# Sequence Changes in a Minibinder against the AmmeMemoRadiSam System Radical SAM Enzyme

The target was the AmmeMemoRadiSam system radical SAM enzyme, a bacterial protein.

Target sequence: MEKDRLKKSKIVLDLEKVNSLNAEGCPACGRKFSLGDTAVLACGAWEGRPKFIHENEAVFDKKTSSYVERRCYEAGKK

Starting binder sequence: SLSPKEYDRIFDRAIRIFIDAGDDLIAEGNPILLDAAFEAAELGYKKTVRRVRNKLRKNGLKMAAFYVEAIIKVYQ

Backbone model:
């Protein structure tokens, strides 16, 4: 059954959260976040642990029931 | 809204479920944990969220602990 179990893994960024995340920026695309962006907690090509990335860089992977970086998701489908 | 104590009970129940299942299935079995962690962080219950991160580490649930750590950092 497909569920919206990880809806809370998305957050809309206020200024405090933008400032916090922009210490590193988005690891998926390399750009900084802006006020009002939706950020998604996901795994990707970066090492080891989940990080917040722009929503449009994330894909929900049904096999793991989690968000992953689009590039990683597409590479795994081959 | 729930109190810090009520969130602690939710977290203890979620951790129990993962321990009983025998794996760290953050994506499959932990939507209750992550939803509650985001909610508690949004409410400002910083000590509560840090306690759950520590409990996850203590029980060997490393990926779940990494997710909660990311929540702690963005809400600090």
């Amino acid at each position: 059954m497909e569920k919206d179990r990880l809806k809370k893994s998305k957050i809309v960024l206020d200024l405090e959260k933008v400032n916090s995340l922009n210490a590193e920026g988005c690891p998926a695309c390399g750009r900084k976040f802006s006020l009002g962006d939706t950020a998604v907690l996901a795994c990707g090509a970066w090492e080891g642990r989940p990080k917040f990335i722009h929503e449009n860089e994330a894909v929900f992977d049904k096999k793991t029931s989690s968000y992953v970086e689009r590039r990683c998701y597409e590479a795994g489908k081959k | 809204s729930l109190s810090p104590k009520e969130y602690d009970r939710i977290f203890d129940r979620a951790i129990r479920i993962f321990i009983d299942a025998g794996d760290d299935l953050i994506a499959e079995g932990n939507p209750i944990l992550l939803d509650a962690a985001f909610e508690a962080a949004e409410l400002g219950y910083k000590k509560t969220v840090r306690r759950v991160r520590n409990k996850l580490r203590k029980n060997g649930l490393k990926m779940a602990a990494f997710y909660v750590e990311a929540i702690i950092k963005v809400y600090q």

The structures and binding effects described here were all computed, not measured.

1. The first design carried the mutations E42R, in the binder's helix 2, and K73R, in its helix 4. With both applied, binding to the target was presumably much reduced, and the starting design remained the best design so far. Binder K73 had made a backbone hydrogen bond to the target's S20 while lying near the like-charged R49. In the new model the binder sat differently: R73 only grazed the target's L6, and R42 lost the slight contact that E42 had made with K17. The larger arginine may not have fitted where lysine had, although E42R could have contributed equally.

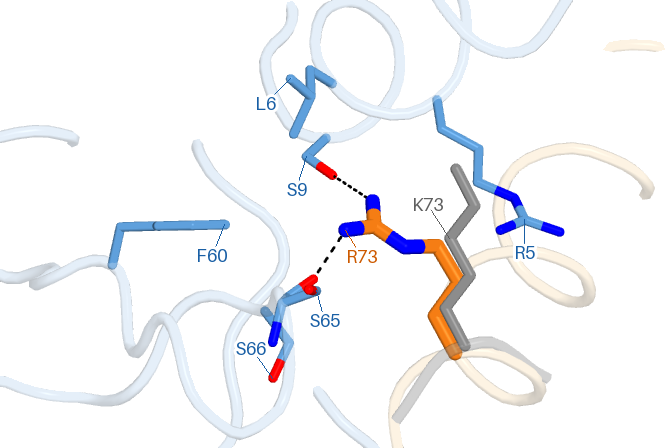
Close-up of K73R, with the old side chain in gray, the new one in orange and target residues including L6, S9 and S65 in blue. In every panel, a dashed line is a polar contact in that particular model; some don't hold up in repeat predictions, and the text doesn't count them.

2. The next design combined E28Y and E42R, both in the binder's helix 2. My reading was a probable large loss in affinity, so the best design so far was kept. Binder E28 had lightly touched the target's S65, and E42 had lightly touched K17. The mutant complex could not be modelled reliably, so its new contacts cannot be read. Exchanging an acid for arginine near the target's K17 probably replaced a favorable charge pairing with repulsion, but the share due to the bulky tyrosine is unknown.

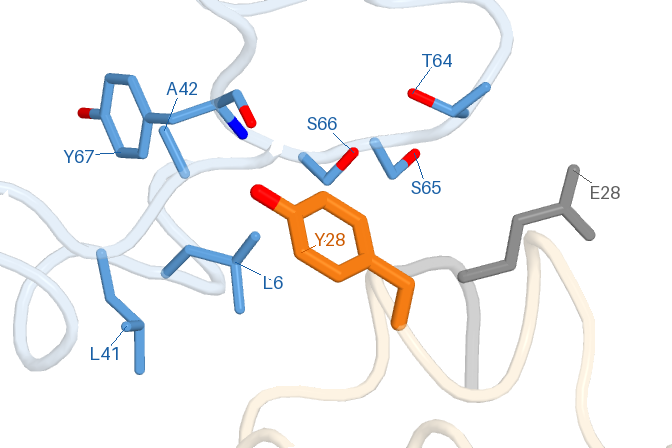
Close-up of E28Y, with target residues including T64, S65 and S66.

3. Three mutations were then made together: E28S in helix 2, and F66M and Y67N in helix 4. The predicted outcome was a strongly destabilized complex with the target, and the design was not carried forward. In the best design so far, binder F66 packed against the target's R49 and P50, while Y67 packed against L41 and P50. No dependable model showed what replaced these contacts. The loss of two aromatic rings from a surface that included P50 is a plausible cause, though E28S was changed at the same time.

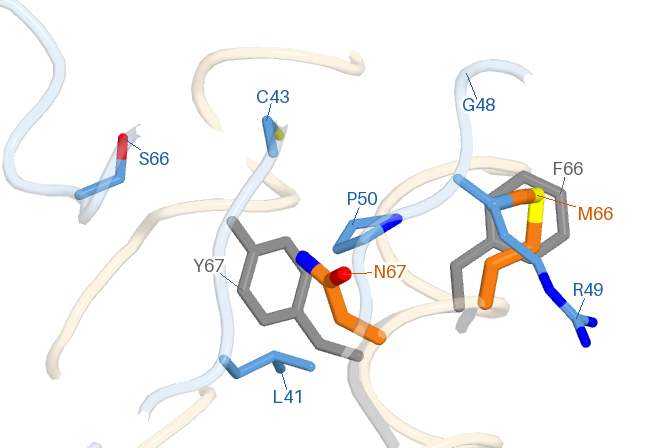
Close-up of F66M and Y67N, with target residues including L41, R49 and P50.

4. M63F and A70S, both in helix 4, made up the next design. With them applied, binding to the target was presumably reduced, and the best design so far stood. Binder M63 had only brushed the target's C43, G48 and P50, and F63 held no steady contact. S70 kept the packing of A70 on the target's L41 and added a side-chain hydrogen bond to the backbone of P50. Elsewhere, binder F38 gained contact with L41, and E39 with K8. These apparent gains do not explain the poorer result.

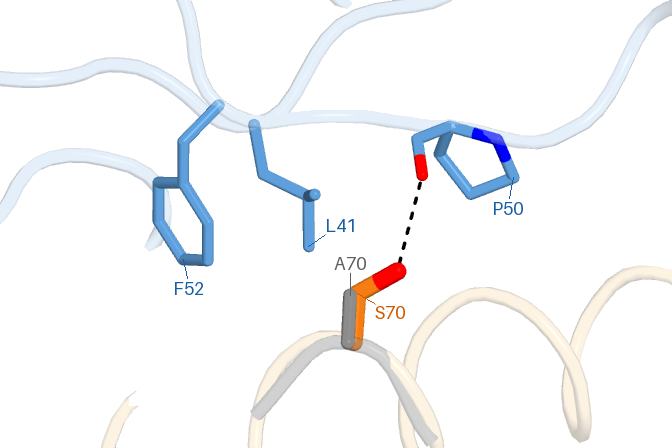
Close-up of A70S, with the target's L41, P50 and F52.

5. Y67L and A70G were both placed in helix 4. Here my reading was a probable large loss in affinity, and the best design so far was unchanged. Binder Y67 had packed on the target's L41 and P50, and A70 on L41. The mutant gave no trustworthy arrangement of the two proteins. Both new side chains were smaller than the old ones, which probably left less surface to cover L41, but the two effects cannot be separated.

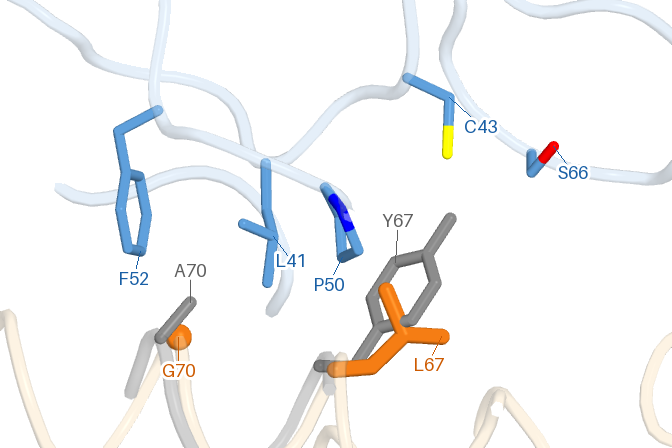
Close-up of Y67L and A70G, with target residues including L41, P50 and F52.

6. The next design carried E28F and E39R in helix 2. The computed outcome was a strongly destabilized complex with the target, and neither mutation was retained. Binder E28 had lightly met the target's S65, and E39 had done the same with K8. The modelled pose shifted, and neither F28 nor R39 kept a steady contact. At position 39, an arginine near the target's K8 would be expected to repel it, whereas the original glutamate could attract it.

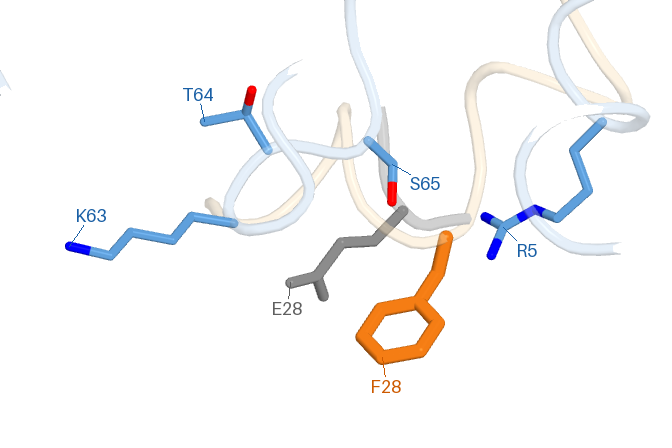
Close-up of E28F, with the target's R5, K63, T64 and S65.

7. D35W in helix 2 was paired with Y75W in helix 4. With this pair applied, binding to the target was presumably much reduced, leaving the best design so far in place. Binder D35 had packed on the target's K8, and Y75 on K17. The new complex had no reliable pose from which to judge either tryptophan. One likely factor was the loss of the negative charge beside K8; the added bulk may also have mattered.

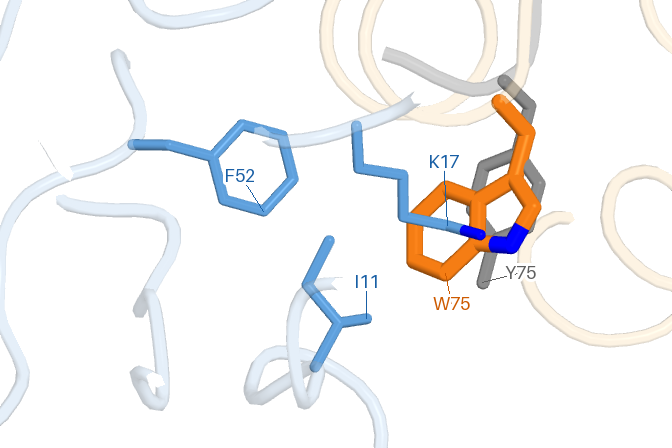
Close-up of Y75W, with the target's I11, K17 and F52.

8. F38Y in helix 2 was joined by K73N and V74Q in helix 4. My reading was a probable large loss in affinity, and the best design so far was kept. Binder F38 had packed on the target's K8, S9, I11 and F52, while V74 had covered I11, K17, L21 and F52. K73 had made its backbone hydrogen bond to S20. The replacement contacts could not be established with confidence. Polar glutamine was probably a poor substitute for valine against the target's I11, L21 and F52.

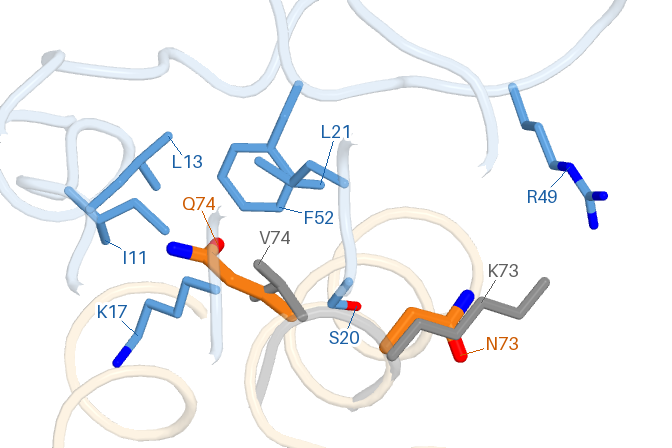
Close-up of K73N and V74Q, with target residues including I11, L21, R49 and F52.

9. E39D in helix 2 and F66N in helix 4 formed the next design. The predicted outcome was a complex with the target about as stable as before, so the best design so far was not replaced. D39 formed a salt bridge with the target's K8, where E39 had made only slight contact. N66 still packed on R49 and P50, as F66 had, and binder F38 gained contact with L41. The new charge pairing may have offset the loss of the aromatic ring, but the two mutations were not tested separately.

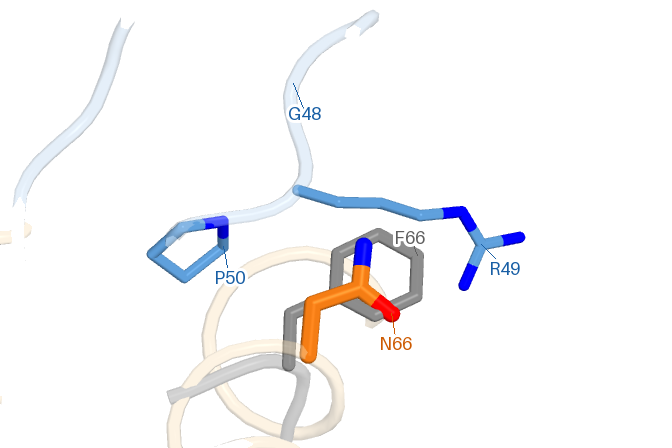
Close-up of F66N, with the target's G48, R49 and P50.

10. A70P and V74N were both made in helix 4. With them applied, binding to the target was presumably much reduced, and the design was set aside. Binder A70 had packed on the target's L41, and V74 on I11, K17, L21 and F52. No confident complex was obtained for the mutant. Proline tends to disturb a helix, and asparagine is polar where valine had met a largely hydrophobic patch; either could account for the fall.

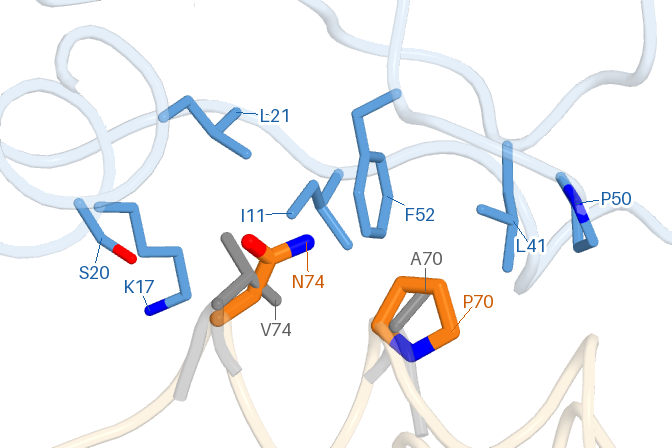
Close-up of A70P and V74N, with target residues including I11, L21, L41 and F52.

11. L25G in helix 2 was combined with V74L in helix 4. My reading was a probable gain in affinity, and this became the best design so far. Position 25 had no steady target contact before or after. L74 kept the packing of V74 on the target's K17, L21 and F52, though not on I11. Elsewhere in the binder, I26 now packed on T64, A27 made a backbone hydrogen bond to S65, and the N30 side chain bonded to the backbone of T64. K73 lost its hydrogen bond to S20. Leucine's larger hydrophobic side chain may have helped, but L25G cannot be excluded as the source.

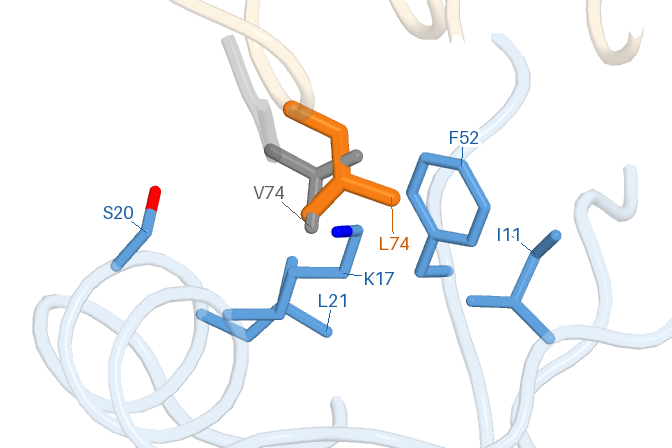
Close-up of V74L, with the target's I11, K17, S20, L21 and F52.

12. D35P and F38W, both in helix 2, were added to that new best design. The computed outcome was a strongly destabilized complex with the target, and neither was carried forward. Binder D35 had packed on the target's L6, K7 and K8, with side-chain hydrogen bonds to the backbone of K7 and K8. F38 had packed on K8, S9, I11, L41 and F52. The mutant's pose was too uncertain to show any new contacts. Proline could not supply the acidic side chain that had made those hydrogen bonds, and the larger tryptophan may also have fitted poorly.

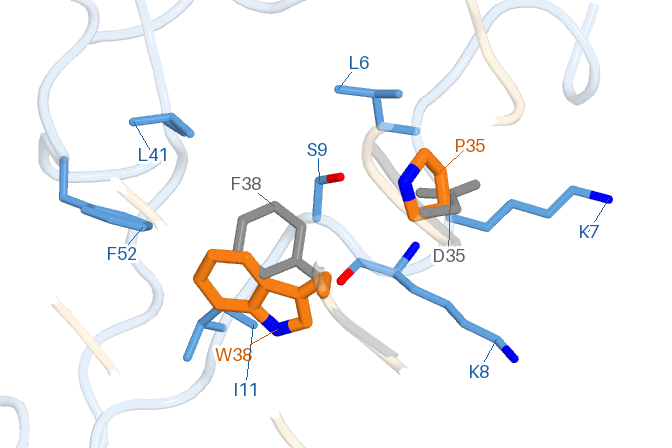
Close-up of D35P and F38W, with target residues including K7, K8, L41 and F52.

13. P31S in helix 2 was made with V49L and V52A in helix 3. With all three applied, binding to the target was presumably enhanced, and this design became the best design so far. Binder P31 had packed on the target's S65, which S31 merely grazed. Positions 49 and 52 had no steady target contact in either version. Binder A27 gained packing on T64 and F66 on G48, while D35 lost its hydrogen bonds to K7 and K8, and K73 again lay near like-charged R49. The contacts do not show which mutation was responsible.

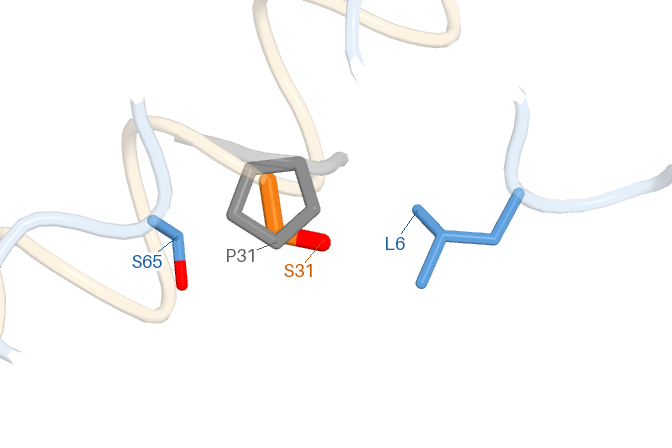
Close-up of P31S, with the target's L6 and S65.

14. The next design joined A27P in helix 2 to F66E and L74A in helix 4. My reading was a probable large loss in affinity, so the best design so far was retained. P27 still packed on the target's T64 but lost A27's backbone hydrogen bond to S65. E66 gained a salt bridge with R49 but lost F66's contact with G48. A74 touched only F52, whereas L74 had also covered I11, K17 and L21. The small alanine probably left much of that patch uncovered.

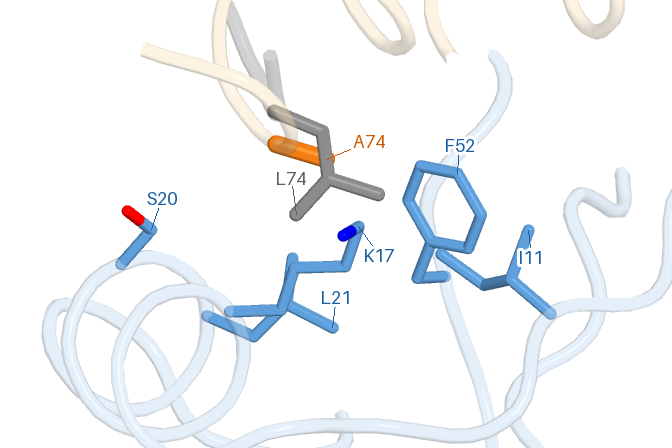
Close-up of L74A, with the target's I11, K17, S20, L21 and F52.

15. D35V in helix 2 was tested with Y67I and K73A in helix 4. The predicted outcome was a strongly destabilized complex with the target, and none of the three was kept. V35 packed on the target's R5, where D35 had made light contact with R5, K7 and K8. I67 held L41 but lost Y67's contacts with C43 and P50. A73 removed a positive charge near R49 and only grazed S20. The smaller, non-aromatic side chain at 67 may have been part of the cause.

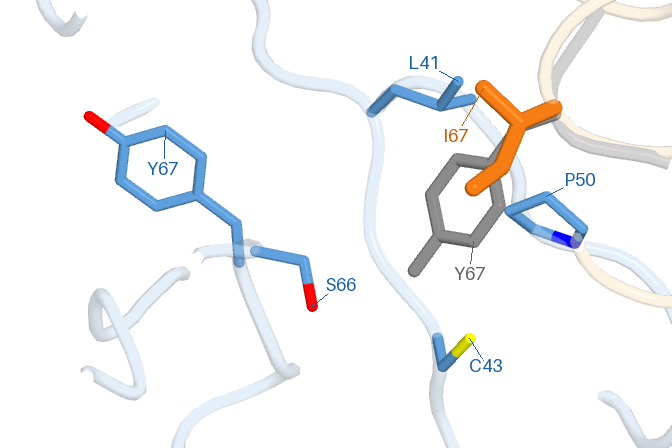
Close-up of Y67I, with target residues including L41, C43 and P50.

16. A27L in helix 2 and L74R in helix 4 came next. With both applied, binding to the target was presumably much reduced, and the best design so far stayed as it was. Binder A27 had packed on the target's T64 and made a backbone hydrogen bond to S65; L74 had packed on I11, K17, L21 and F52. The mutant complex lacked a dependable pose. Arginine at 74 probably brought unfavorable charge close to the target's K17, though the bulkier leucine at 27 may have contributed.

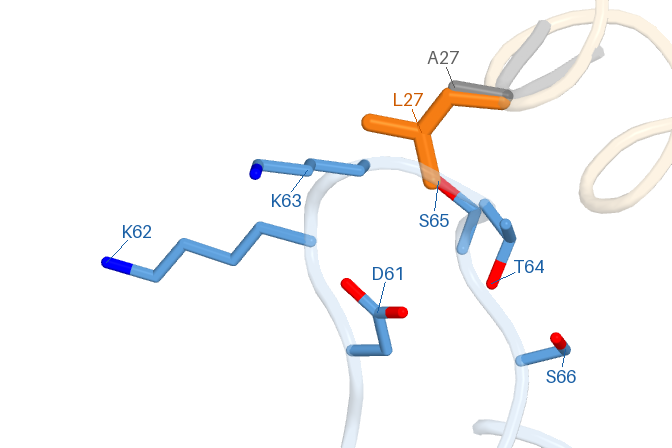
Close-up of A27L, with target residues including K63, T64 and S65.

17. A27N and D35S in helix 2 were combined with Q76I in the binder's terminal loop. My reading was a probable large loss in affinity, and the design was dropped. Binder A27 had met the target's T64 and S65, D35 had lightly touched R5, K7 and K8, and Q76 had grazed E16. None of the replacement contacts could be modelled with confidence. D35S removed a negative charge near three basic residues, a possible but unisolated cause.

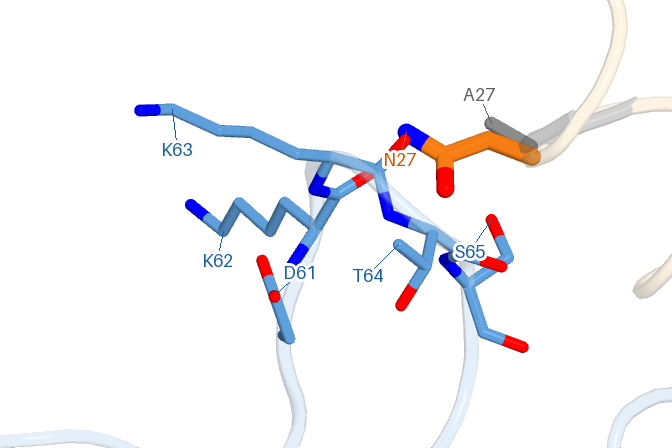
Close-up of A27N, with target residues including K63, T64 and S65.

18. A27I and F38Q were both made in helix 2. The computed outcome was a strongly destabilized complex with the target, so the best design so far was kept. I27 packed on the target's S65 but lost A27's packing on T64 and its backbone hydrogen bond to S65. Q38 packed on I11, whereas F38 had packed on S9, L41 and F52. Binder I26 also lost T64. Replacing an aromatic ring with a polar chain probably weakened the contact with L41 and F52.

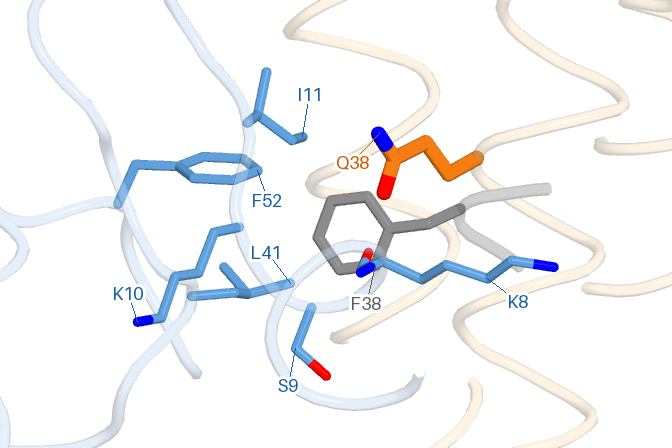
Close-up of F38Q, with target residues including S9, I11, L41 and F52.

19. A27V and E42M, again in helix 2, formed the next design. With them applied, binding to the target was presumably much reduced, and neither was adopted. V27 packed on the target's S65 but lost T64 and the backbone hydrogen bond to S65. M42 lightly touched K8, where E42 had lightly touched I11, and binder F66 lost its contact with G48. Valine's extra bulk may have been poorly accommodated where alanine had fitted, though E42M was changed too.

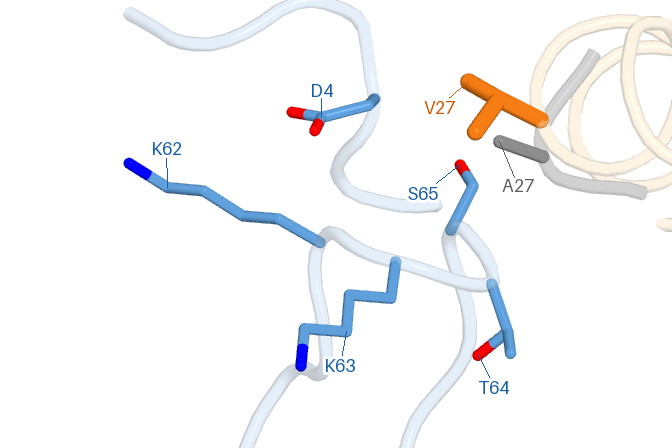
Close-up of A27V, with target residues including K63, T64 and S65.

The overall best was the design from paragraph 13, which carried L25G, P31S, V49L, V52A and V74L and was predicted to bind better than the starting design.

Final binder sequence: SLSPKEYDRIFDRAIRIFIDAGDDGIAEGNSILLDAAFEAAELGYKKTLRRARNKLRKNGLKMAAFYVEAIIKLYQ

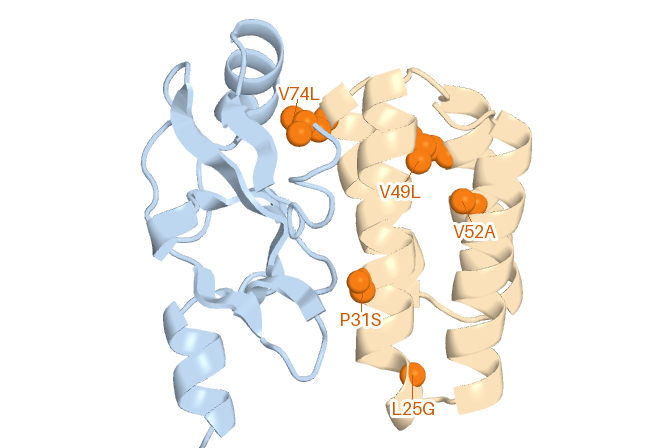
The whole final complex, with the target in pale blue, the binder in pale orange and the side chains that differ from the start as orange spheres.

The predictions favored a binder that covered this target with two helices, 2 and 4. In helix 4, position 74 appeared to need a hydrophobic side chain of moderate size against the target's I11, K17, L21 and F52. Leucine was present in the best design, while designs with alanine, asparagine, glutamine or arginine there all fell. Phenylalanine at 38 and tyrosine at 67 supplied aromatic surface around the target's L41, and every design that replaced either one was predicted to be much worse. Alanine at 70 also seemed best left alone, since even a serine that gained a hydrogen bond came with a loss.

In helix 2, position 27 favored small alanine beside the target's T64 and S65; larger residues, proline included, all accompanied large losses. Position 66 was less clear: asparagine was tolerated alongside E39D, but methionine and glutamate appeared in failing combinations. Near the target's basic K7 and K8, acidic residues at 35 and 39 looked safer than neutral or positive replacements, although D35 had lost its hydrogen bonds in the best design.

These lessons remain provisional because every design combined mutations. The predictions nevertheless advise against polar or charged residues at 74, changes to the aromatic residues at 38 and 67, and added bulk at 27. They also caution that one new hydrogen bond or salt bridge need not repay packing lost elsewhere.